The target is an Enterococcus protein containing a LexA repressor DNA-binding domain, and the sequence used here may be just one domain of it. The binder is a 120-residue nanobody, numbered sequentially along its chain rather than by an antibody scheme.

Target sequence: MKTANRILLCIFNYRQEHDYSPAVREICGIVGLSSSSTVHKYMNRLREQKLINYVDGKSRTTTITAKGHKLVHELLNQHKKLSL

Starting nanobody: QVQLQESGGGLVQAGGSLRLSCAASGSTLRFNLMGWYRQAPGKQRELVAHSLNEDTIKYADSVKGRFTISRDNAKNTVYLQMNSLKPEDTAVYYCNALRLDSGLSILDYWGQGTQVTVSS

Computed backbone of the complex, before any changes:
Amino acid sequence: MKTANRILLCIFNYRQEHDYSPAVREICGIVGLSSSSTVHKYMNRLREQKLINYVDGKSRTTTITAKGHKLVHELLNQHKKLSL
Amino acid sequence: QVQLQESGGGLVQAGGSLRLSCAASGSTLRFNLMGWYRQAPGKQRELVAHSLNEDTIKYADSVKGRFTISRDNAKNTVYLQMNSLKPEDTAVYYCNALRLDSGLSILDYWGQGTQVTVSS
């Protein structure tokens, strides 16, 4: 699975589990990246694609758009096709 | 241990309605995706409907406009309202629930199935 999609799934799952958004450092730990700048790069790409929103310079502000939720749904559904 | 239990299946005449329910037990965690599959004899199991949340739902083309999925997250329960039933809807209907673990691995759970039979 592409790293950007793993970060999207991480944000989605974290928000469901905690009812608040993950910090970048927590995303690093969950997805196995050592660099916060790498996570910021992927998050900026996801925002440019209209999949997430967040406030620059503020922690825990990431939200998932309707388009982002559709992609999460497709990613999980695609896995089930491979499992069936 | 997580268990999914379906209810509401049975025999109905064409044009009729049924409401399926599926309750999850053995877990206090929410499921990311809940839904319904069906399998007719000699055929592959196929998606009927999945729900990620209230606004993110997928239906098989063959059931759009006739079936409605809904969820009660507080009860870990998913429902399928089946209207305008056709003989082609005859199948065993399986509840499915999916969650991501802390490593983002997918954990997938299935019920035992409930028979739906639509007579002409």

The site is mostly helical. One stretch of the target contributes R6, L9, C10, F12, N13 and Q16, with I30 nearby, and another runs from H69 through H73, L76, H79 and K80 toward the terminal L84. The nanobody meets it with all three binding loops (CDR1, CDR2 and CDR3) and part of its framework. Every structure and outcome here is a computed prediction, untested by experiment. Each round mutates the baseline, the best design so far, and is compared with it.

Round 1 combines L52->M in CDR2 with D101->E in CDR3. L52 lies against target F12, H69, V72 and H73, while D101 only grazes target N13. The design ranks worse. M52 keeps the leucine's partners and the E101 backbone hydrogen-bonds to N13, but binder N32 loses its hydrogen bonds to target N13 and Q16. That disturbance may contribute, though neither mutation can be blamed separately.

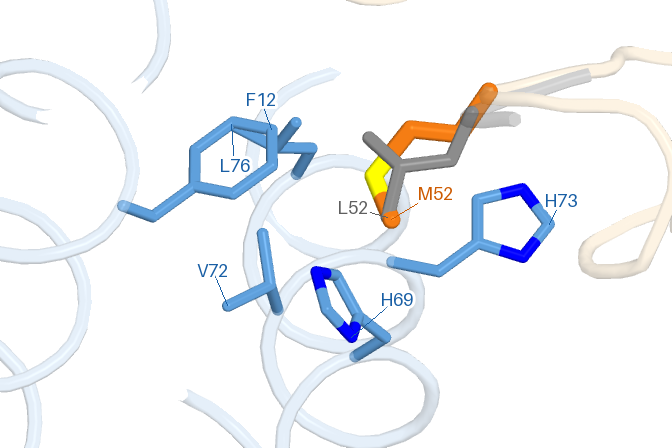
L52->M beside target F12, H69, V72 and H73, with the old side chain gray, the new one orange and target residues blue. Each close-up shows one of several predicted models, with close polar atoms joined by dashes; the text follows the consensus of the predictions, so the two can differ.

Round 2 pairs N53->F in CDR2 with L100->V in CDR3. N53 hardly reaches target H69, whereas L100 rests on target L9, N13 and L76 and hydrogen-bonds to N13 through its backbone. The result is a predicted loss. F53 finds target F12, Q16 and H69, but the shorter V100 no longer reaches L76, and binder L52 loses H69. The added aromatic contacts apparently do not make up for the other changes.

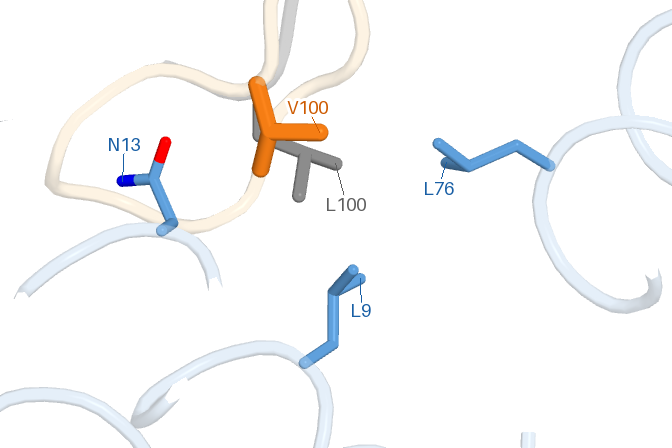
L100->V with target L9, N13 and L76.

Round 3 tries E54->D in CDR2 and S102->R in CDR3. E54 has no stable partner, and S102 just brushes target I30. The ranking stays about level. Neither replacement makes a new contact, which suggests that both positions lie at the margin of the interface.

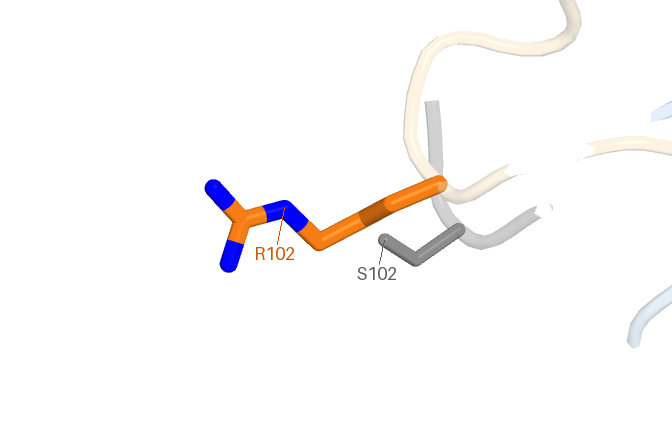
S102->R, with no target residue near enough to draw.

Round 4 makes the CDR2 mutation T56->L, where the threonine touches target H73. The modelled interaction is essentially unchanged. Leucine extends to target H69 and K70 as well, but neighbouring binder L52 loses H69, so one contact may simply replace another. The starting design remains the baseline.

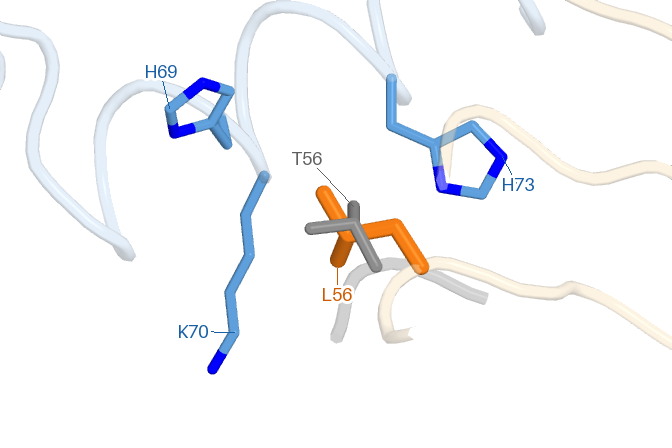
T56->L with target H69, K70 and H73.

Round 5 brings together N53->K and L100->Q, replacing the asparagine at the edge of target H69 and the leucine against target L9, N13 and L76. This design is predicted to bind far worse. It has no reliable placement on the target, so its contacts cannot be read. An amide may suit the leucine's largely nonpolar surroundings poorly, but the new positive charge could also matter.

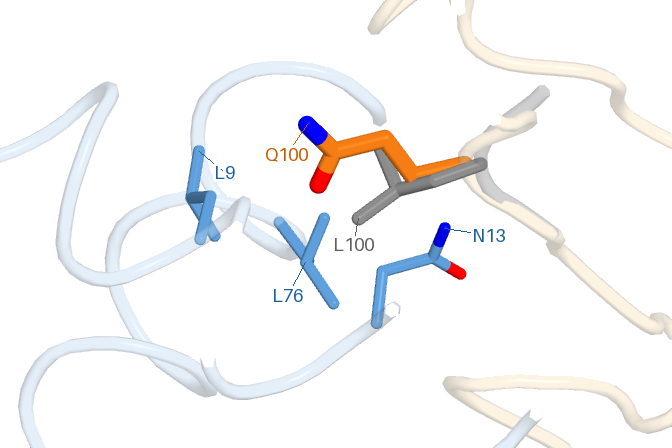
L100->Q with target L9, N13 and L76.

Round 6 introduces S105->R at a CDR3 position with no lasting target contact. The design ranks about the same. The arginine finds no steady partner either, so its length and charge probably go unused.

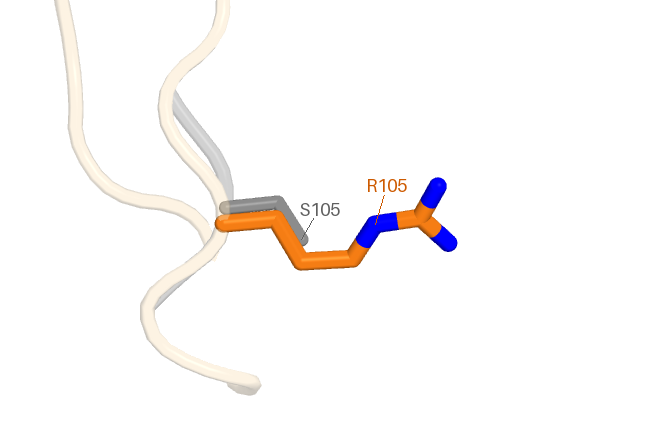
S105->R, with no target residue within drawing range.

Round 7 joins D101->E to L104->M, both in CDR3. D101 skims target N13, and L104 sits against target R6, C10 and I30. The modelled interaction gets weaker. E101 remains peripheral, while M104 keeps C10 but trades R6 and I30 for L9. Branched leucine may fit this patch better, although D101->E has now appeared in two losses and could be responsible.

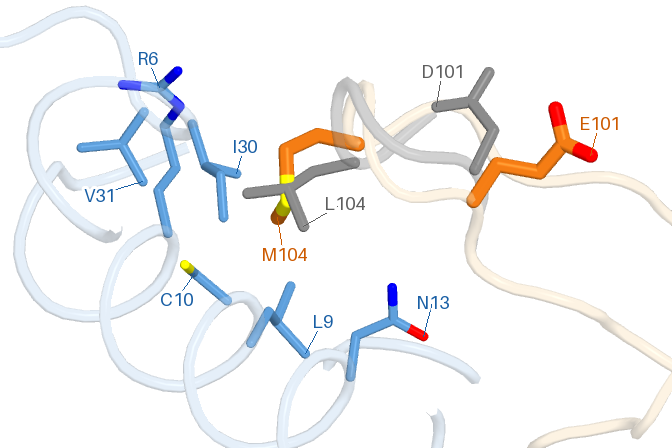
L104->M and D101->E with target R6, L9, C10, N13 and I30.

Round 8 changes N32->V in CDR1. The asparagine touches target F12 and hydrogen-bonds to target N13 and Q16. The mutation brings a predicted gain and becomes part of the baseline. Valine gives up the hydrogen bonds but bridges F12 and L76, while binder L100 loses contact with target L9 and L76. A polar side chain must shed water to enter an interface, so its hydrogen bonds may yield little net benefit. Nonpolar packing seems to be worth more here.

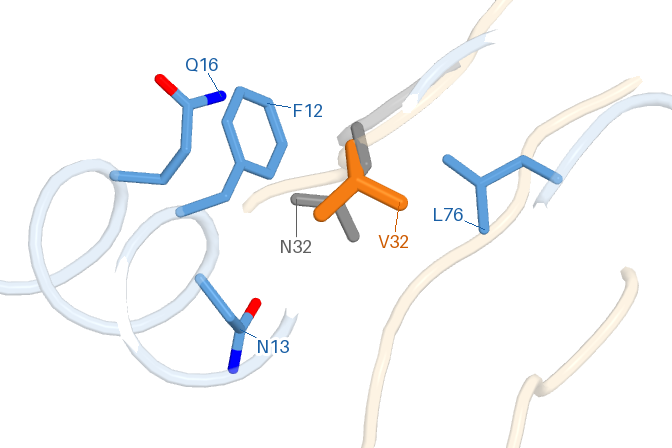
N32->V with target F12, N13, Q16 and L76.

Round 9 tests V32->I together with I57->L in CDR2. V32 spans target F12 and L76, and I57 lies at the fringe of target H73. There is no clear predicted change. Both replacements keep the same partners, suggesting that position 32 accepts an extra carbon without profiting from it. The baseline keeps V32 and I57.

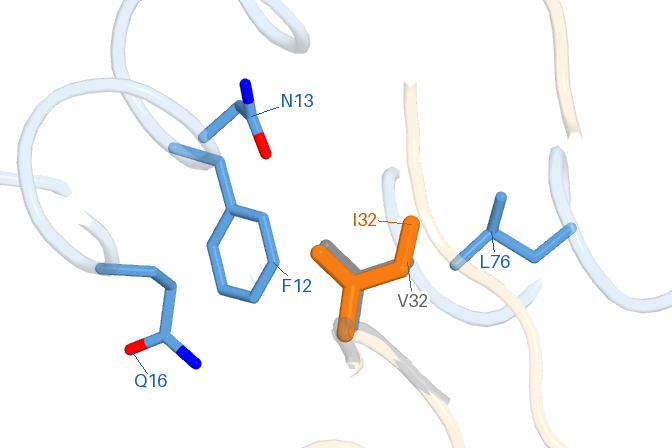
V32->I with target F12, N13, Q16 and L76.

Round 10 applies L100->Q alone, in a baseline where the leucine leans on target N13. The design ranks far worse. Glutamine still touches N13 and makes a backbone hydrogen bond to it, so the contacts do not explain the drop. One possibility is the cost of partly burying an amide near target L9. This mutation could by itself account for the loss in round 5.

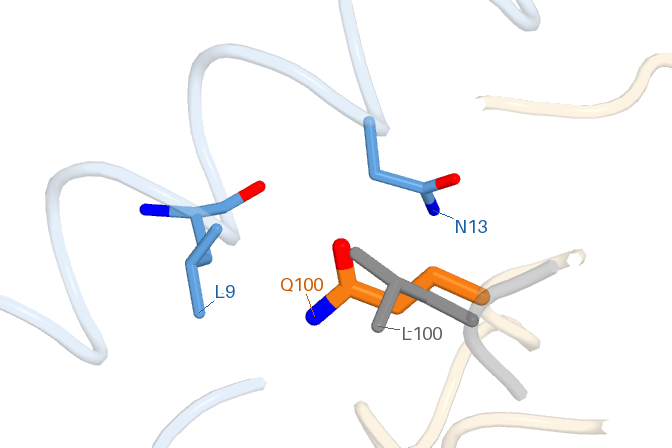
L100->Q with target L9 and N13.

Round 11 combines L52->M and T56->L. L52 contacts target F12, H69, V72 and H73, and T56 contacts H73. The modelled interaction gets stronger, and both mutations enter the baseline. M52 retains the leucine's partners while L56 adds target H69 and K70. Flexible methionine may let the two side chains share this helix face, as L52 and L56 did less fully in round 4. Neither mutation has been tested alone alongside V32, so the credit belongs to the pair.

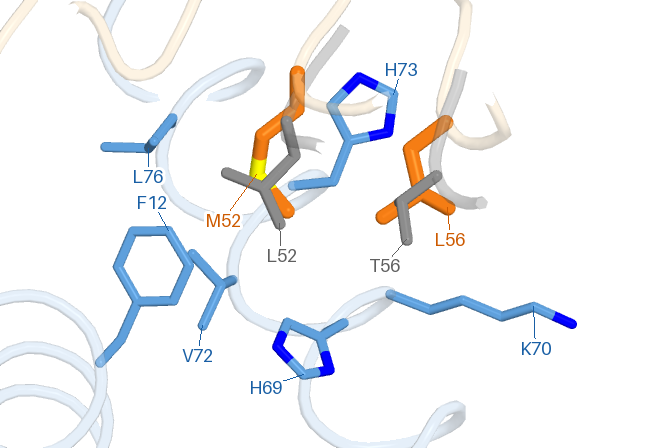
L52->M and T56->L with target F12, H69, K70, V72 and H73.

Round 12 makes M52->N and L100->V. M52 covers target F12, H69, V72 and H73, and L100 meets target N13. A large predicted loss follows. N52 keeps only a faint contact with H73, whereas V100 holds N13 and reaches target L9. The emptied patch at position 52 is the likelier cause, though valine at 100 was also part of the loss in round 2.

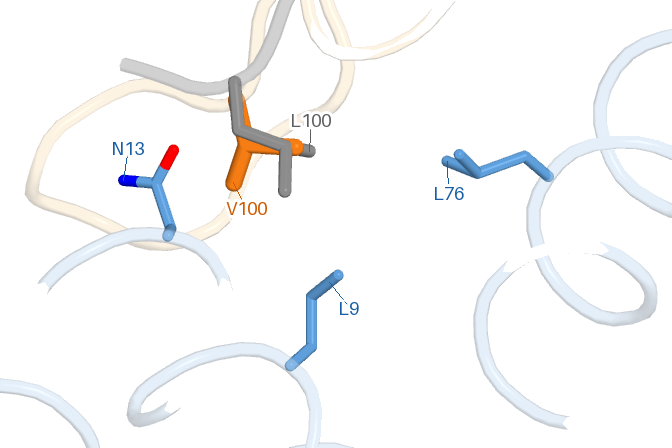
L100->V with target L9, N13 and L76.

Round 13 examines L100->M, again replacing the leucine beside target N13. The ranking hardly moves, and leucine stays. Methionine reaches target L9 and F12 as well as N13, with a backbone hydrogen bond to the latter. It is about as long as glutamine, so the contrast with round 10 points to polarity as glutamine's problem.

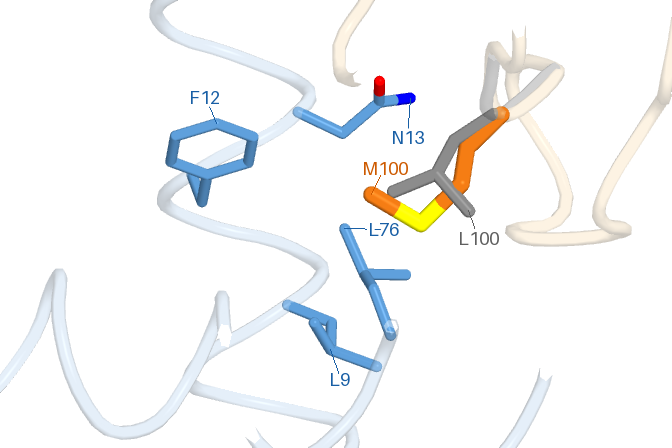
L100->M with target L9, F12, N13 and L76.

Round 14 makes L33->H in CDR1, where the leucine rests against target L76. The design is predicted to bind much worse. Histidine keeps L76 and hydrogen-bonds to target H73, but binder R30 loses its hydrogen bond to the target Q16 backbone and its salt bridge with target D19. Binder H50 also loses packing against target N77. The rigid, polar ring may fit badly enough to shift its neighbours.

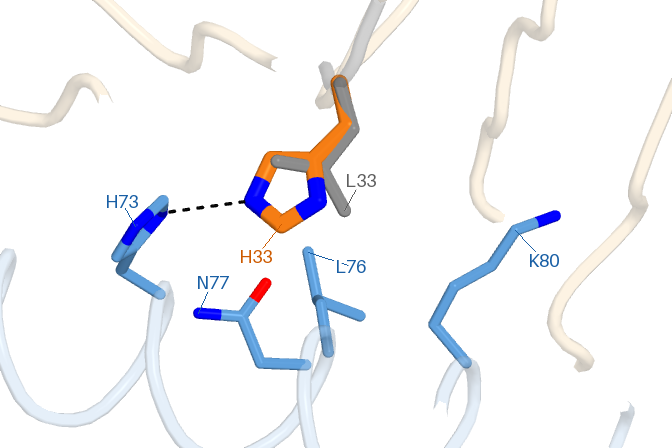
L33->H with target H73, L76, N77 and K80.

Round 15 introduces I106->Y in CDR3, where isoleucine in the current baseline touches target H79. The design ranks better, and Y106 is carried forward. Tyrosine spans target L76 and H79, probably because its broad ring covers more of the helix. Nearby contacts also rearrange: binder L33 gains target K80, binder M52 gains L76, and binder L98 moves from L76 and K80 to H79.

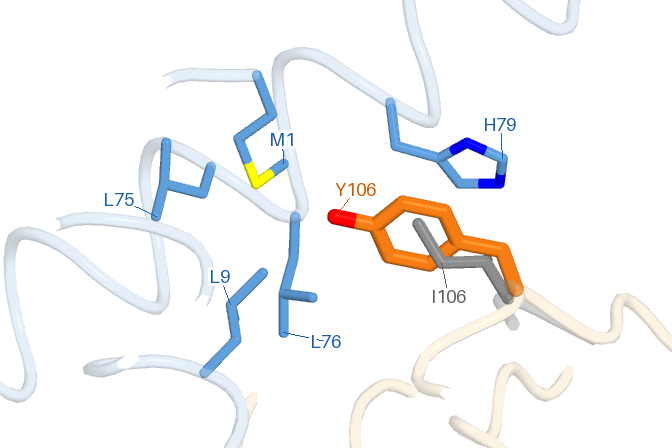
I106->Y with target L9, L75, L76 and H79.

Round 16 tries L100->I, replacing a leucine that touches target N13 and hydrogen-bonds to it through the backbone. The outcome is neither a predicted gain nor a loss. Isoleucine preserves both interactions and adds target L9. Like methionine, it seems to supply enough nonpolar bulk to stand in for leucine, which the baseline retains.

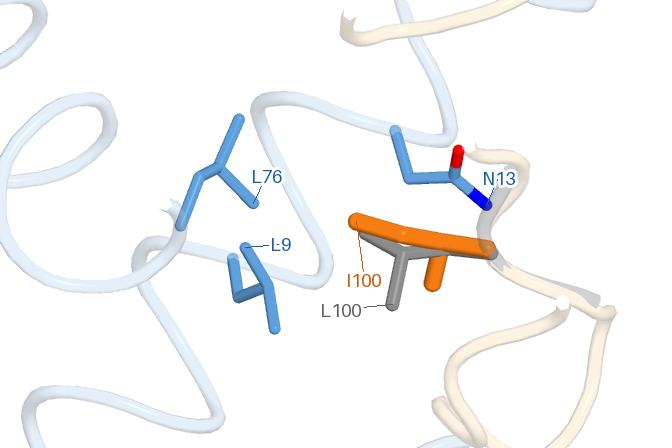
L100->I with target L9, N13 and L76.

Round 17 makes R30->N in CDR1. The arginine lies along target Q16, hydrogen-bonds to its backbone and forms a salt bridge with target D19. The design ranks level with the baseline and is not adopted. Asparagine keeps only the hydrogen bond, suggesting that the salt bridge adds little, as is common for charge pairs exposed to water.

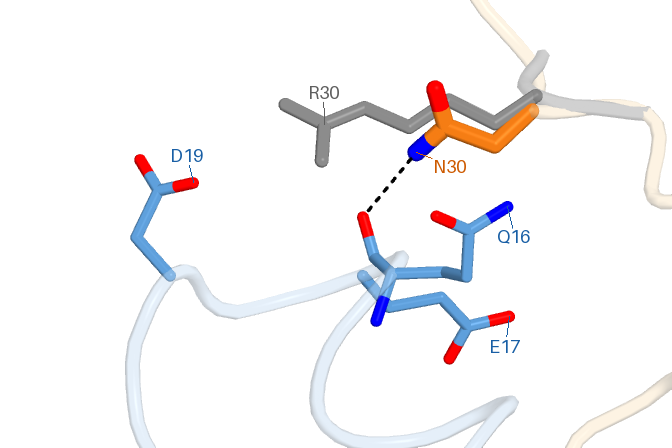
R30->N with target Q16, E17 and D19.

The best design is therefore the one from round 15, carrying N32->V, L52->M, T56->L and I106->Y. It ranks far better than the start, and its interface is predicted with confidence.

Final nanobody: QVQLQESGGGLVQAGGSLRLSCAASGSTLRFVLMGWYRQAPGKQRELVAHSMNEDLIKYADSVKGRFTISRDNAKNTVYLQMNSLKPEDTAVYYCNALRLDSGLSYLDYWGQGTQVTVSS

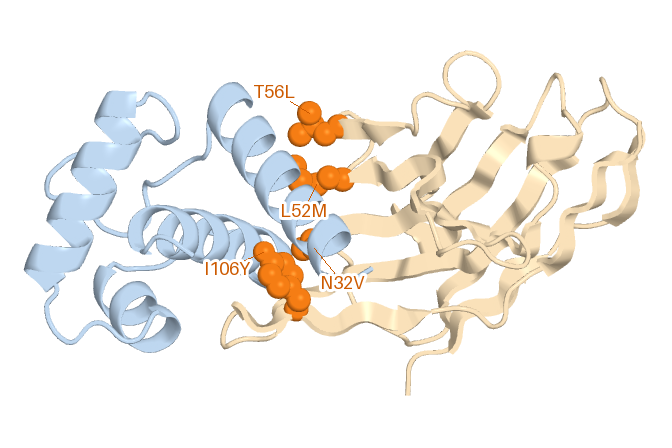
The final complex, with the target pale blue, the binder pale orange and the side chains that differ from the start as orange spheres.

For this target, the predictions favor nonpolar coverage of the surface around F12 and L76. On the binder, that means a small branched residue such as valine at 32, leucine at 33, and methionine at 52 paired with leucine at 56 along target H69 to H73. Tyrosine at 106 extends the coverage to target H79. Position 100 accepts leucine, isoleucine or methionine, with its backbone bonding to target N13, and leucine remains the best-supported choice at 104. Around this core, binder H50 hydrogen-bonds to target N77, binder N96 and D108 engage target K80, and framework Y37 touches target K80 and L84, though none of these positions was varied.

The predictions argue against polar replacements in the core: glutamine at 100, histidine at 33 and probably asparagine at 52. Valine at 100 and glutamate at 101 are doubtful, having appeared only in paired mutations that ranked worse. Changes at the binder's peripheral positions 30, 54, 57, 102 and 105 show little predicted effect. A new hydrogen bond or contact is not enough by itself, and the favored designs are those that fit nonpolar surface closely against the target's helices.